# Designing a minibinder against a bacterial histidine kinase

The starting design was a helical minibinder of 86 residues that laid its first and third helices against a bacterial histidine kinase, possibly just one domain of it. All structures and all effects of sequence changes described here were computed, not measured.

Target sequence: MNKLKEFQSAKDVMSKKVILIDGMASAKEAVEIMRKEKVGALIVKKRHQQDACGIVNVHDFIKGVTLQDKTSEEVNVFEIMTKPVISVPANMDAKYVASLLTNVGIRMAPVEENGEYIGMISLSDLIIENLLF

Starting binder: MSKAEKALAAIFPVLRRYLRSLRRRSRDDDDDDDDDENAELIAELQKKIKKLKKEMAKNGGGGDKDQLKAIAYHLQKTLIQLARAR

A model of the two together, with the target as the first chain:
Amino acid sequence: MNKLKEFQSAKDVMSKKVILIDGMASAKEAVEIMRKEKVGALIVKKRHQQDACGIVNVHDFIKGVTLQDKTSEEVNVFEIMTKPVISVPANMDAKYVASLLTNVGIRMAPVEENGEYIGMISLSDLIIENLLF
Amino acid sequence: MSKAEKALAAIFPVLRRYLRSLRRRSRDDDDDDDDDENAELIAELQKKIKKLKKEMAKNGGGGDKDQLKAIAYHLQKTLIQLARAR
Repeated sequence: MNKLKEFQSAKDVMSKKVILIDGMASAKEAVEIMRKEKVGALIVKKRHQQDACGIVNVHDFIKGVTLQDKTSEEVNVFEIMTKPVISVPANMDAKYVASLLTNVGIRMAPVEENGEYIGMISLSDLIIENLLF
Repeated sequence: MSKAEKALAAIFPVLRRYLRSLRRRSRDDDDDDDDDENAELIAELQKKIKKLKKEMAKNGGGGDKDQLKAIAYHLQKTLIQLARAR
């Protein structure tokens, strides 16, 4: 008997690659890392233990650098990031993840398990990479 | 959809409104209204999370109920982080 009828969780669908960056990095450094690592977003490190992580994606660079007529060297990641990042728990059913991302108005979130980010999940992962379609 | 699933889905639009309120504060001329709006949105989020928890407490076990409970606790932690953001 196949196990194809089980639900798909955030952990089942996620990309396992989570790349962190310091908030003091420049936008140029961030884009170079995203290109090298082939990721659509970076998690911005906590500044201290009780701090929250942030997230920066391609749209943030367009809004914060390109549309402001700034150079990528003169803008730091912390100036354009979204903080705190909104995460999803690892065992969350993909249908609820889709509802959260869509209705909150975000396209990507880290997947959290035991206080750690173990992957990234996007609307692309739910539709294009998911066999349910 | 179950009542618990409906209660979960009702949280997300309120969370969106709170995030948009945080992003809009630099545009408003009257910052007293922003503080009241944020407090109202936090209270609404807390109320909806509480309702989700109540709907899930009505039945024992089952995969969806355990998952929805974990999501409710996760959303409560998220609310605390958002309320601390400055």

Binder L8, Q67, L68 and I71 gathered around target Y96, while binder E5 hydrogen-bonded to that tyrosine and formed a salt bridge with target K95. Along helix 1, F12 lay against target S99, L100, N103 and V104, L15 and R16 met target V104, and L19 reached target I86. On helix 3, Q67 hydrogen-bonded to the backbone of target N91 and D93, H74 bonded to target S87, and L82 rested on target P84.

Each mutant was built from the running best, initially this design, and every change was to the binder.

1. The R16→K, L68→D and I71→L mutant was compared with the running best, and its predicted binding was judged far worse. R16 had touched target V104, and L68 and I71 had both leaned on target Y96. The mutant could not be placed reliably on the target. A charged aspartate in that greasy cluster was a plausible cause, though it was not tested alone.

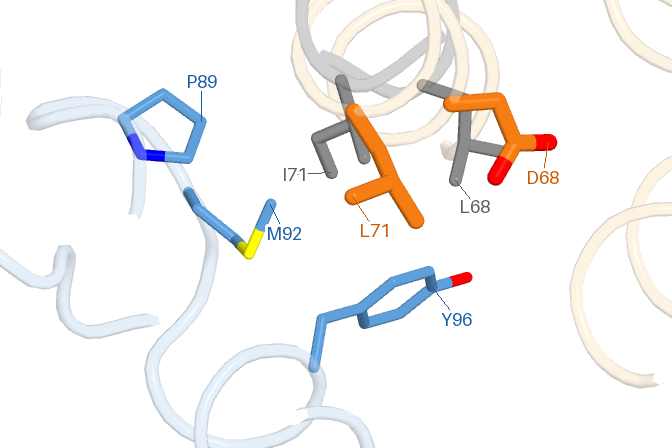
I71→L and L68→D near target P89, M92 and Y96, with old side chains in gray, new ones in orange and target residues in blue. Only one of the repeated predictions is pictured each time, with dashes for its possible hydrogen bonds; the description keeps to bonds found in a majority of the models.

2. With A43→E and A70→Q, the binder was predicted to bind far worse. A43 on helix 2 had no lasting target contact, and A70 only grazed target N91, yet no dependable complex emerged. Position 70 may have lacked room for glutamine, but such sparse contacts did not explain the loss.

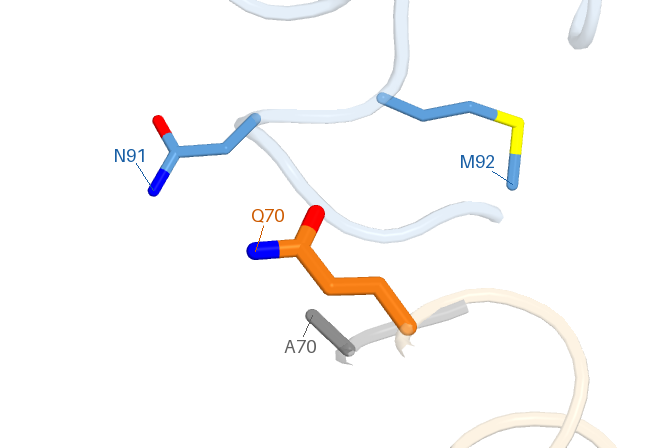
A70→Q beside target N91 and M92.

3. Honestly, the P13→K and A85→E mutant looked like a large improvement in the prediction. K13 settled against target N103, which proline had only brushed. E85 lay along target K83 and P84 and hydrogen-bonded to the backbone of target A52, despite the nearby negative charge of target D51. Longer reach probably helped, and removing a proline may have steadied helix 1. Both changes were carried forward.

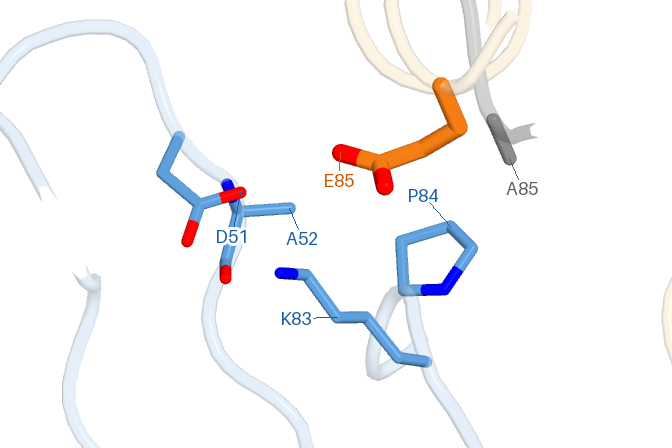
A85→E among target D51, A52, K83 and P84.

4. For the modelled complex, R16→L, L19→F and L68→A together were strongly affinity-reducing. R16 had covered target N103 and V104, L19 had met target I86, and L68 had met target Y96. The mutant found no convincing position, so its contacts were unknown. Alanine may have left the tyrosine too exposed, or phenylalanine may have crowded its site.

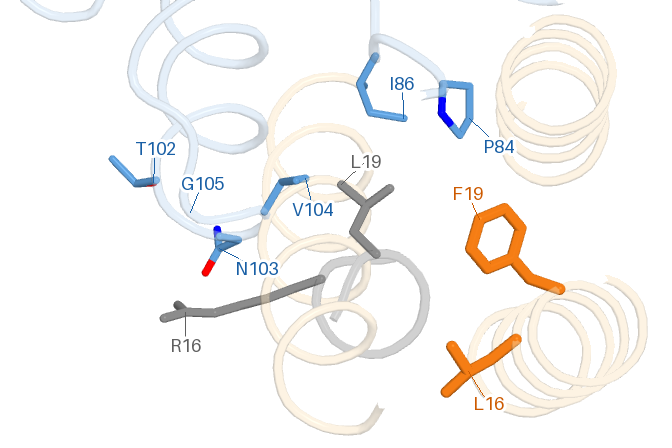
R16→L and L19→F, laid onto the earlier pose, near target P84, I86, N103 and V104.

5. Set against the running best, the Q67→R and A70→G mutant was judged far worse in computed binding. Arginine kept a contact with target F7 but gave up glutamine's backbone hydrogen bonds to target N91 and D93 and its packing against target M92, D93 and Y96. Glycine may also have loosened helix 3. A new salt bridge from binder K77 to target E112 did not compensate.

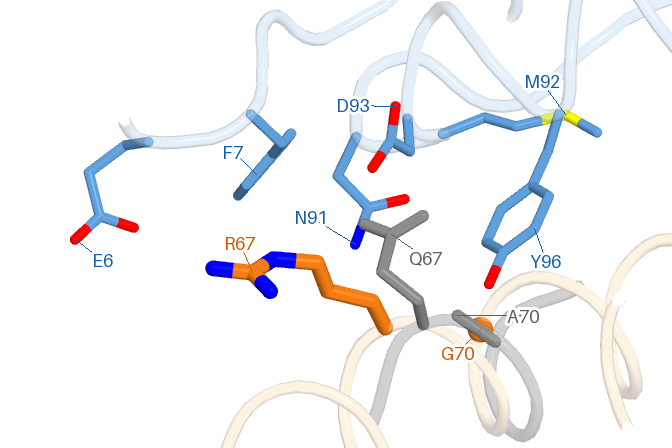
Q67→R and A70→G with target F7, N91, M92, D93 and Y96.

6. Once F12→Y, L68→W and E85→Q were made, the binder was expected to bind much less well. Y12 and W68 kept the same target partners, but Q85 held only target P84, losing target K83 and the bond to target A52. Binder L8 and K13 also slipped off target Y96 and N103, respectively, suggesting that the larger rings had nudged helix 1 away.

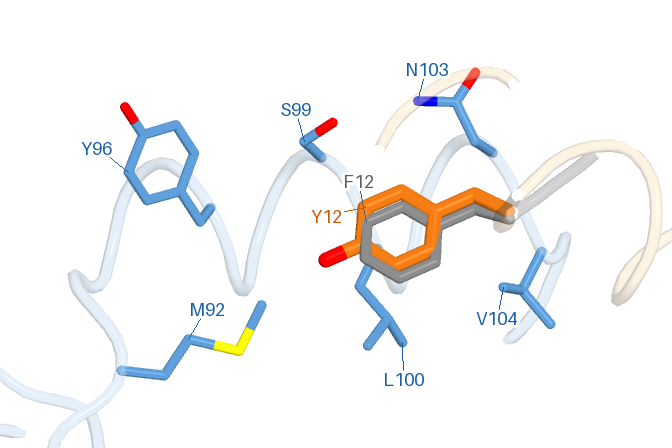
F12→Y against target S99, L100, N103 and V104.

7. The L15→I, L19→I, L22→A and E85→W mutant looked like a step backward in predicted binding. Both isoleucines kept the leucines' contacts, I19 added target T82, and position 22 stayed marginal. The clearest difference was at 85, where tryptophan left target A52, K83 and P84 and merely skimmed target R47 and H48. Losing that foothold may have outweighed the added contact.

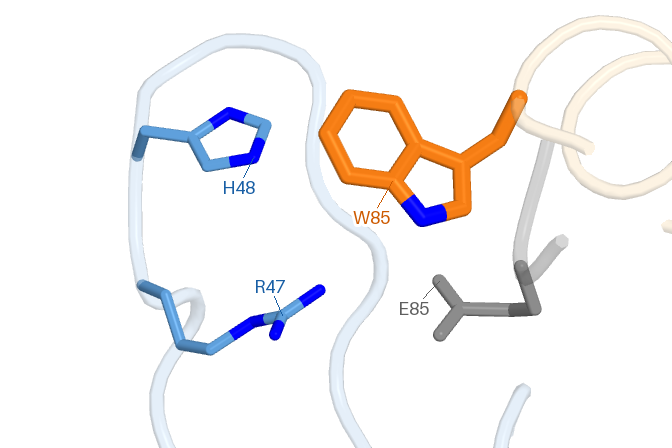
E85→W near target R47 and H48, with the old binder laid onto the new pose.

8. In complex with the target, the L8→W, L15→D, R16→Y and K77→H mutant had sharply reduced predicted affinity. No trustworthy arrangement was found. L15 had sat against target I86 and V104, a hydrophobic surface poorly suited to aspartate. The new rings at 8 and 16 may also have been too bulky beside target Y96 and V104.

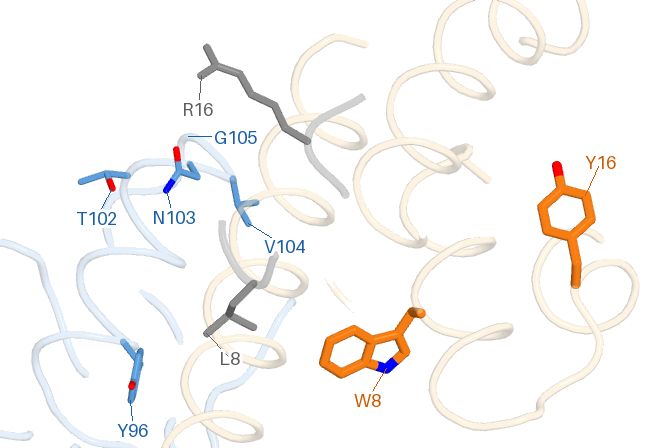
L8→W and R16→Y, laid onto the earlier pose, near target Y96, N103 and V104.

9. The E5→Y, F12→W, R23→K and A70→Q mutant was weighed against the running best, and its modelled binding came out far worse. Its placement was too uncertain to read. Tyrosine removed the charge that had paired with target K95, and tryptophan may have overfilled the site around target L100. A70→Q had now appeared in two heavy losses, though never alone.

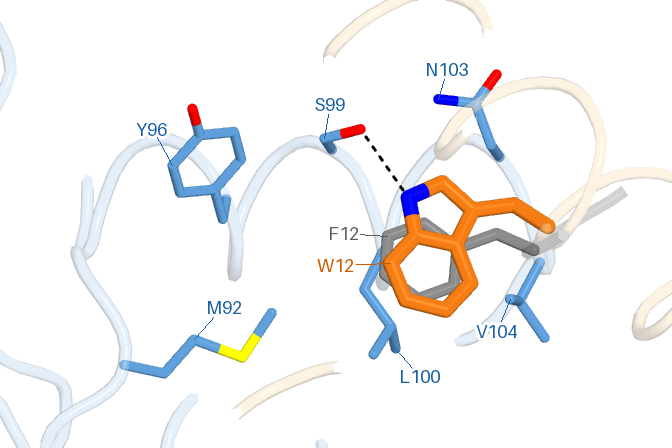
F12→W beside target Y96, S99, L100, N103 and V104.

10. With E5→Q and I71→V in place, the binder was predicted to hold the target far more weakly. Q5 still hydrogen-bonded to target Y96 but could not form the salt bridge with target K95. V71, one carbon smaller, kept target M92 and lost target Y96. Either trim could have mattered, and the reappearance of the bridge from binder K77 to target E112 did not rescue them.

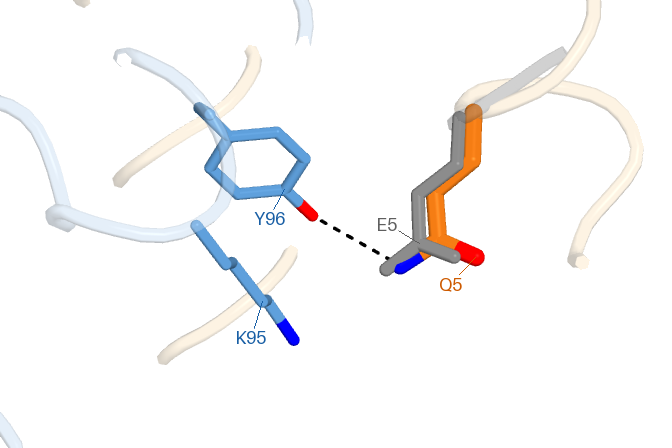
E5→Q next to target K95 and Y96.

11. The L15→I, S26→K and Q67→N mutant looked like an improvement in computed binding. The shorter N67 let go of target F7 and Y96 but preserved the backbone bonds to target N91 and D93, suggesting that these mattered most at that position. I15 kept target I86 and V104, and K26 just reached target E79. Elsewhere, E5 lost its bond to target Y96, and K77 paired with target E112, as it had in several losing mutants. No single contact explained the gain. This became the running best.

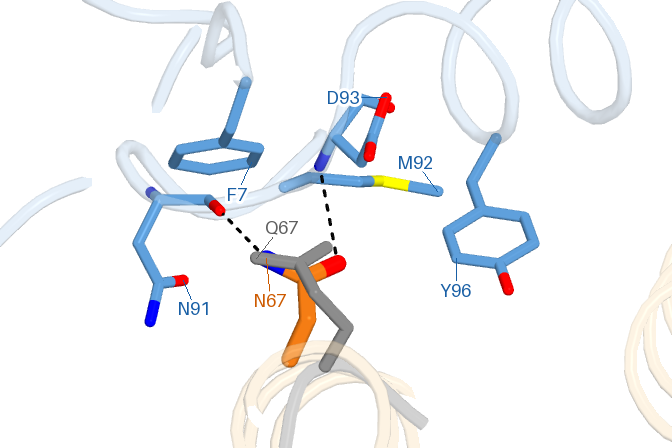
Q67→N with target F7, N91, M92, D93 and Y96.

12. For the predicted complex, I15→F with L68→Y was a strongly affinity-reducing pair. Y68 gained a hydrogen bond to target Y96, but binder D64 lost its own bond to that residue. F15 no longer met target I86, F12 came off target V104, and N67 lost its bond to target D93. The added bulk seemed to disturb the fit of both helices.

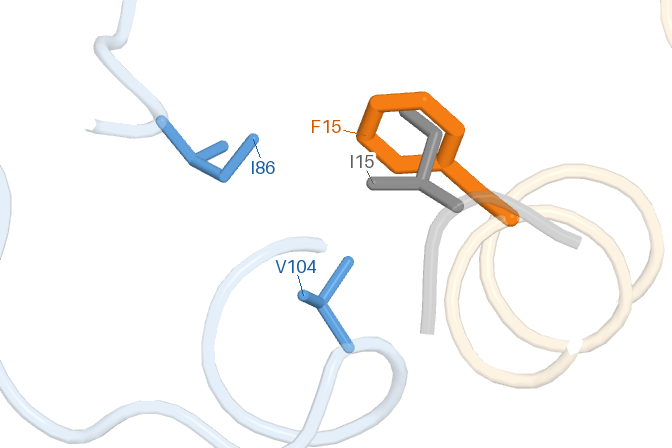
I15→F near target I86 and V104.

13. Compared with the running best, the A9→V, R23→E, R27→Y and N38→I mutant was judged better in predicted binding. Neither arginine had held on to the target. Now E23 formed a salt bridge with target K63, and Y27 lay across target K63, G64 and Q68. V9 remained peripheral and I38 made no steady contact, so the new patch was the likeliest explanation, although E5 also regained its bond to target Y96. All four changes were kept.

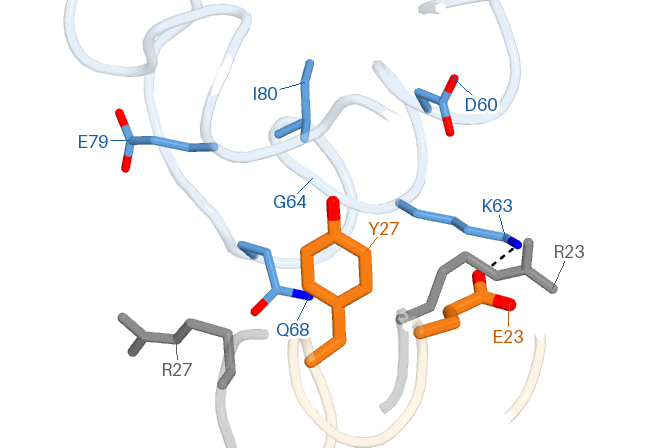
R27→Y and R23→E near target K63, G64 and Q68, with the old binder laid onto the new pose.

14. After E5→D, V9→I, Y27→F and D29→P, the binder was expected to bind about equally well. D5 kept the hydrogen bond to target Y96, I9 stayed at the fringe, and P29 sat in a loop without a target partner. F27 still covered target K63 and G64, trading target Q68 for I80, which suggested that the ring mattered more than its hydroxyl. The running best was unchanged.

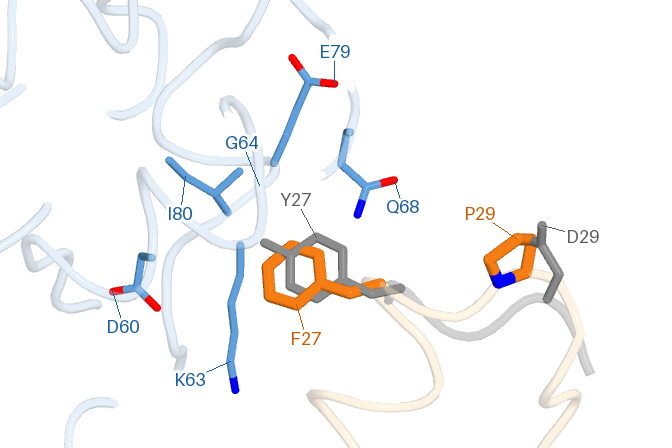
Y27→F and D29→P with target K63, G64, Q68 and I80.

15. Honestly, the R16→L, D64→Q and L82→N mutant looked like a big step backward in the prediction. It had no well-defined place on the target. D64 had bridged to target K95 and bonded to target Y96, which may have been worth its closeness to the negative target D93. The other changes removed the arginine beside target N103 and V104 and made a hydrophobic partner of target P84 polar.

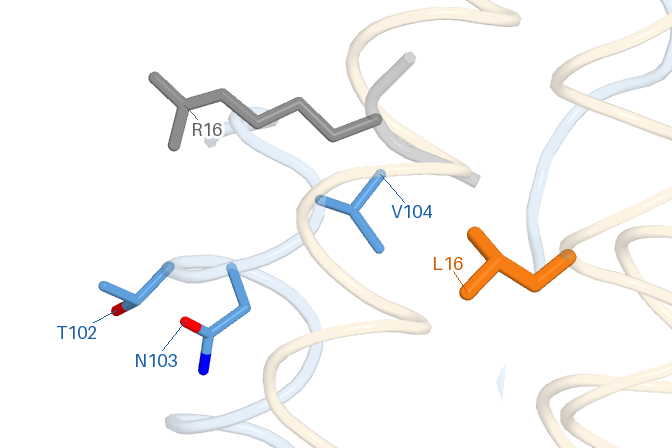
R16→L, laid onto the earlier pose, beside target T102, N103 and V104.

16. In the modelled complex, L19→V with Y27→S was affinity-reducing. Valine scarcely reached target I86, serine lost the tyrosine's contacts with target K63, G64 and Q68, and binder E23 stopped packing against target K63. Both replacements appeared too short for the gap, though their effects could not be separated.

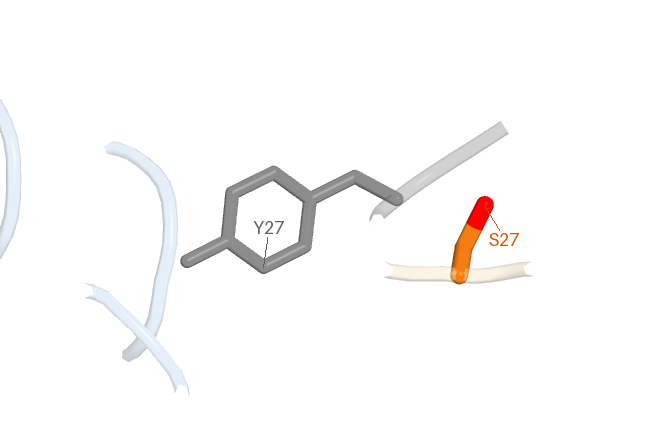
Y27→S, with the old binder laid onto the new pose and no target residue close enough to draw.

17. The E5→N, F12→L, K13→H and E23→R mutant was assessed against the running best, and its computed binding was far worse. N5 nearly lost target Y96, L12 no longer reached target S99, and R23 put a positive charge beside target K63 where a salt bridge had been. H13 gained a hydrogen bond to target N103, apparently too little to offset the rest.

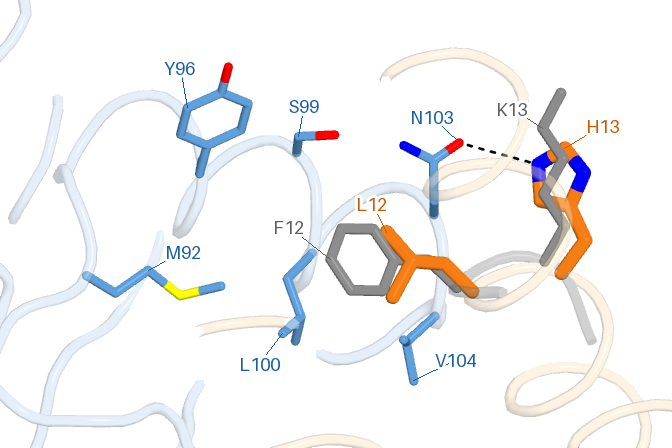
F12→L and K13→H against target S99, L100, N103 and V104.

18. Given Y18→H, L82→A and R84→K, the binder was predicted to bind much worse. Positions 18 and 84 lost their faint contacts with target P84 and Q50, while A82 still met target P84 with a smaller surface. Farther away, binder K13, I15 and Y27 lost target N103, I86 and K63, respectively. Perhaps the original residues had helped hold the helices in register.

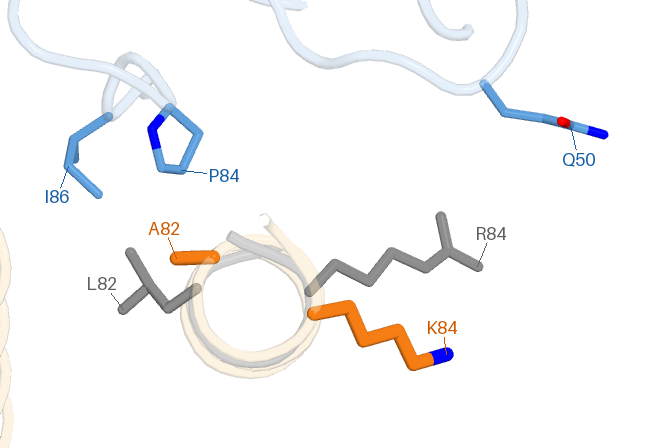
L82→A and R84→K near target Q50, P84 and I86.

19. The R16→D and E85→W mutant looked like a large setback in predicted binding. D16 kept target V104 but lost target N103. This time W85 lay against target D51, K83 and P84 and removed a repulsion between like charges. The shorter reach and reversed charge at 16 may have hurt, but the contacts did not account for so large a drop.

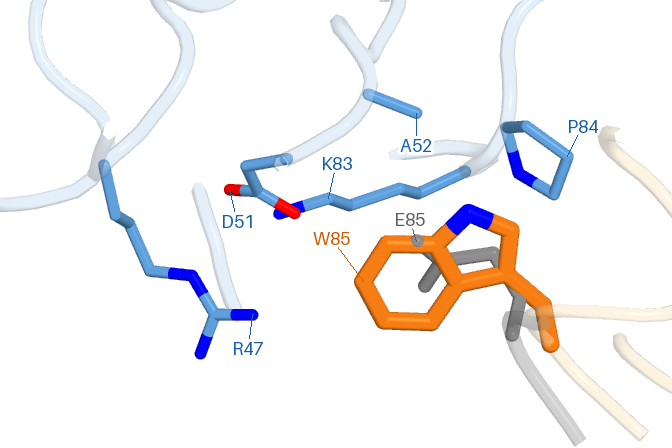
E85→W among target R47, D51, A52, K83 and P84.

The overall best was mutant 13, which had a confidently modelled interface and was predicted to bind far better than the start. It carried A9→V, P13→K, L15→I, R23→E, S26→K, R27→Y, N38→I, Q67→N and A85→E.

Final binder: MSKAEKALVAIFKVIRRYLRSLERRKYDDDDDDDDDEIAELIAELQKKIKKLKKEMAKNGGGGDKDNLKAIAYHLQKTLIQLARER

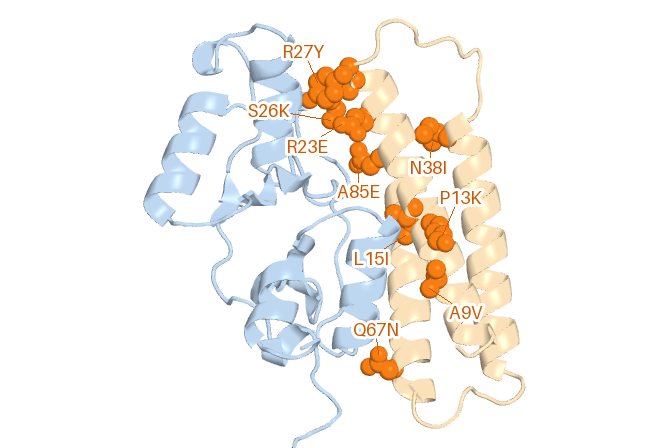
The whole final complex, with the target in pale blue, the binder in pale orange and side chains that differ from the start as orange spheres.

For this target, the predictions favored a closely fitted hydrophobic center: binder L8, L68 and I71 around target Y96, F12 against target L100 and V104, leucine or isoleucine at 15 and leucine at 19 by target I86, and L82 on target P84. Around that center they favored an acid at binder 5 and aspartate at 64 near target K95 and Y96, an amide at 67 for the target backbone, H74 at target S87, and the long K13 and R16 at target N103. The improving mutants also extended the edges, with E85 by target K83 and P84, and E23 plus an aromatic ring at 27 by target K63.

The predictions disfavored mutants that put larger rings or aspartate into the hydrophobic center, shortened its side chains, replaced binder R16 or A70, placed tryptophan at 85, or faced target K63 with a positive charge. Because changes always came in groups, these preferences were inferences from combinations. Taken together, they favored preserving the size and character of the central side chains while adding complementary contacts at the rim.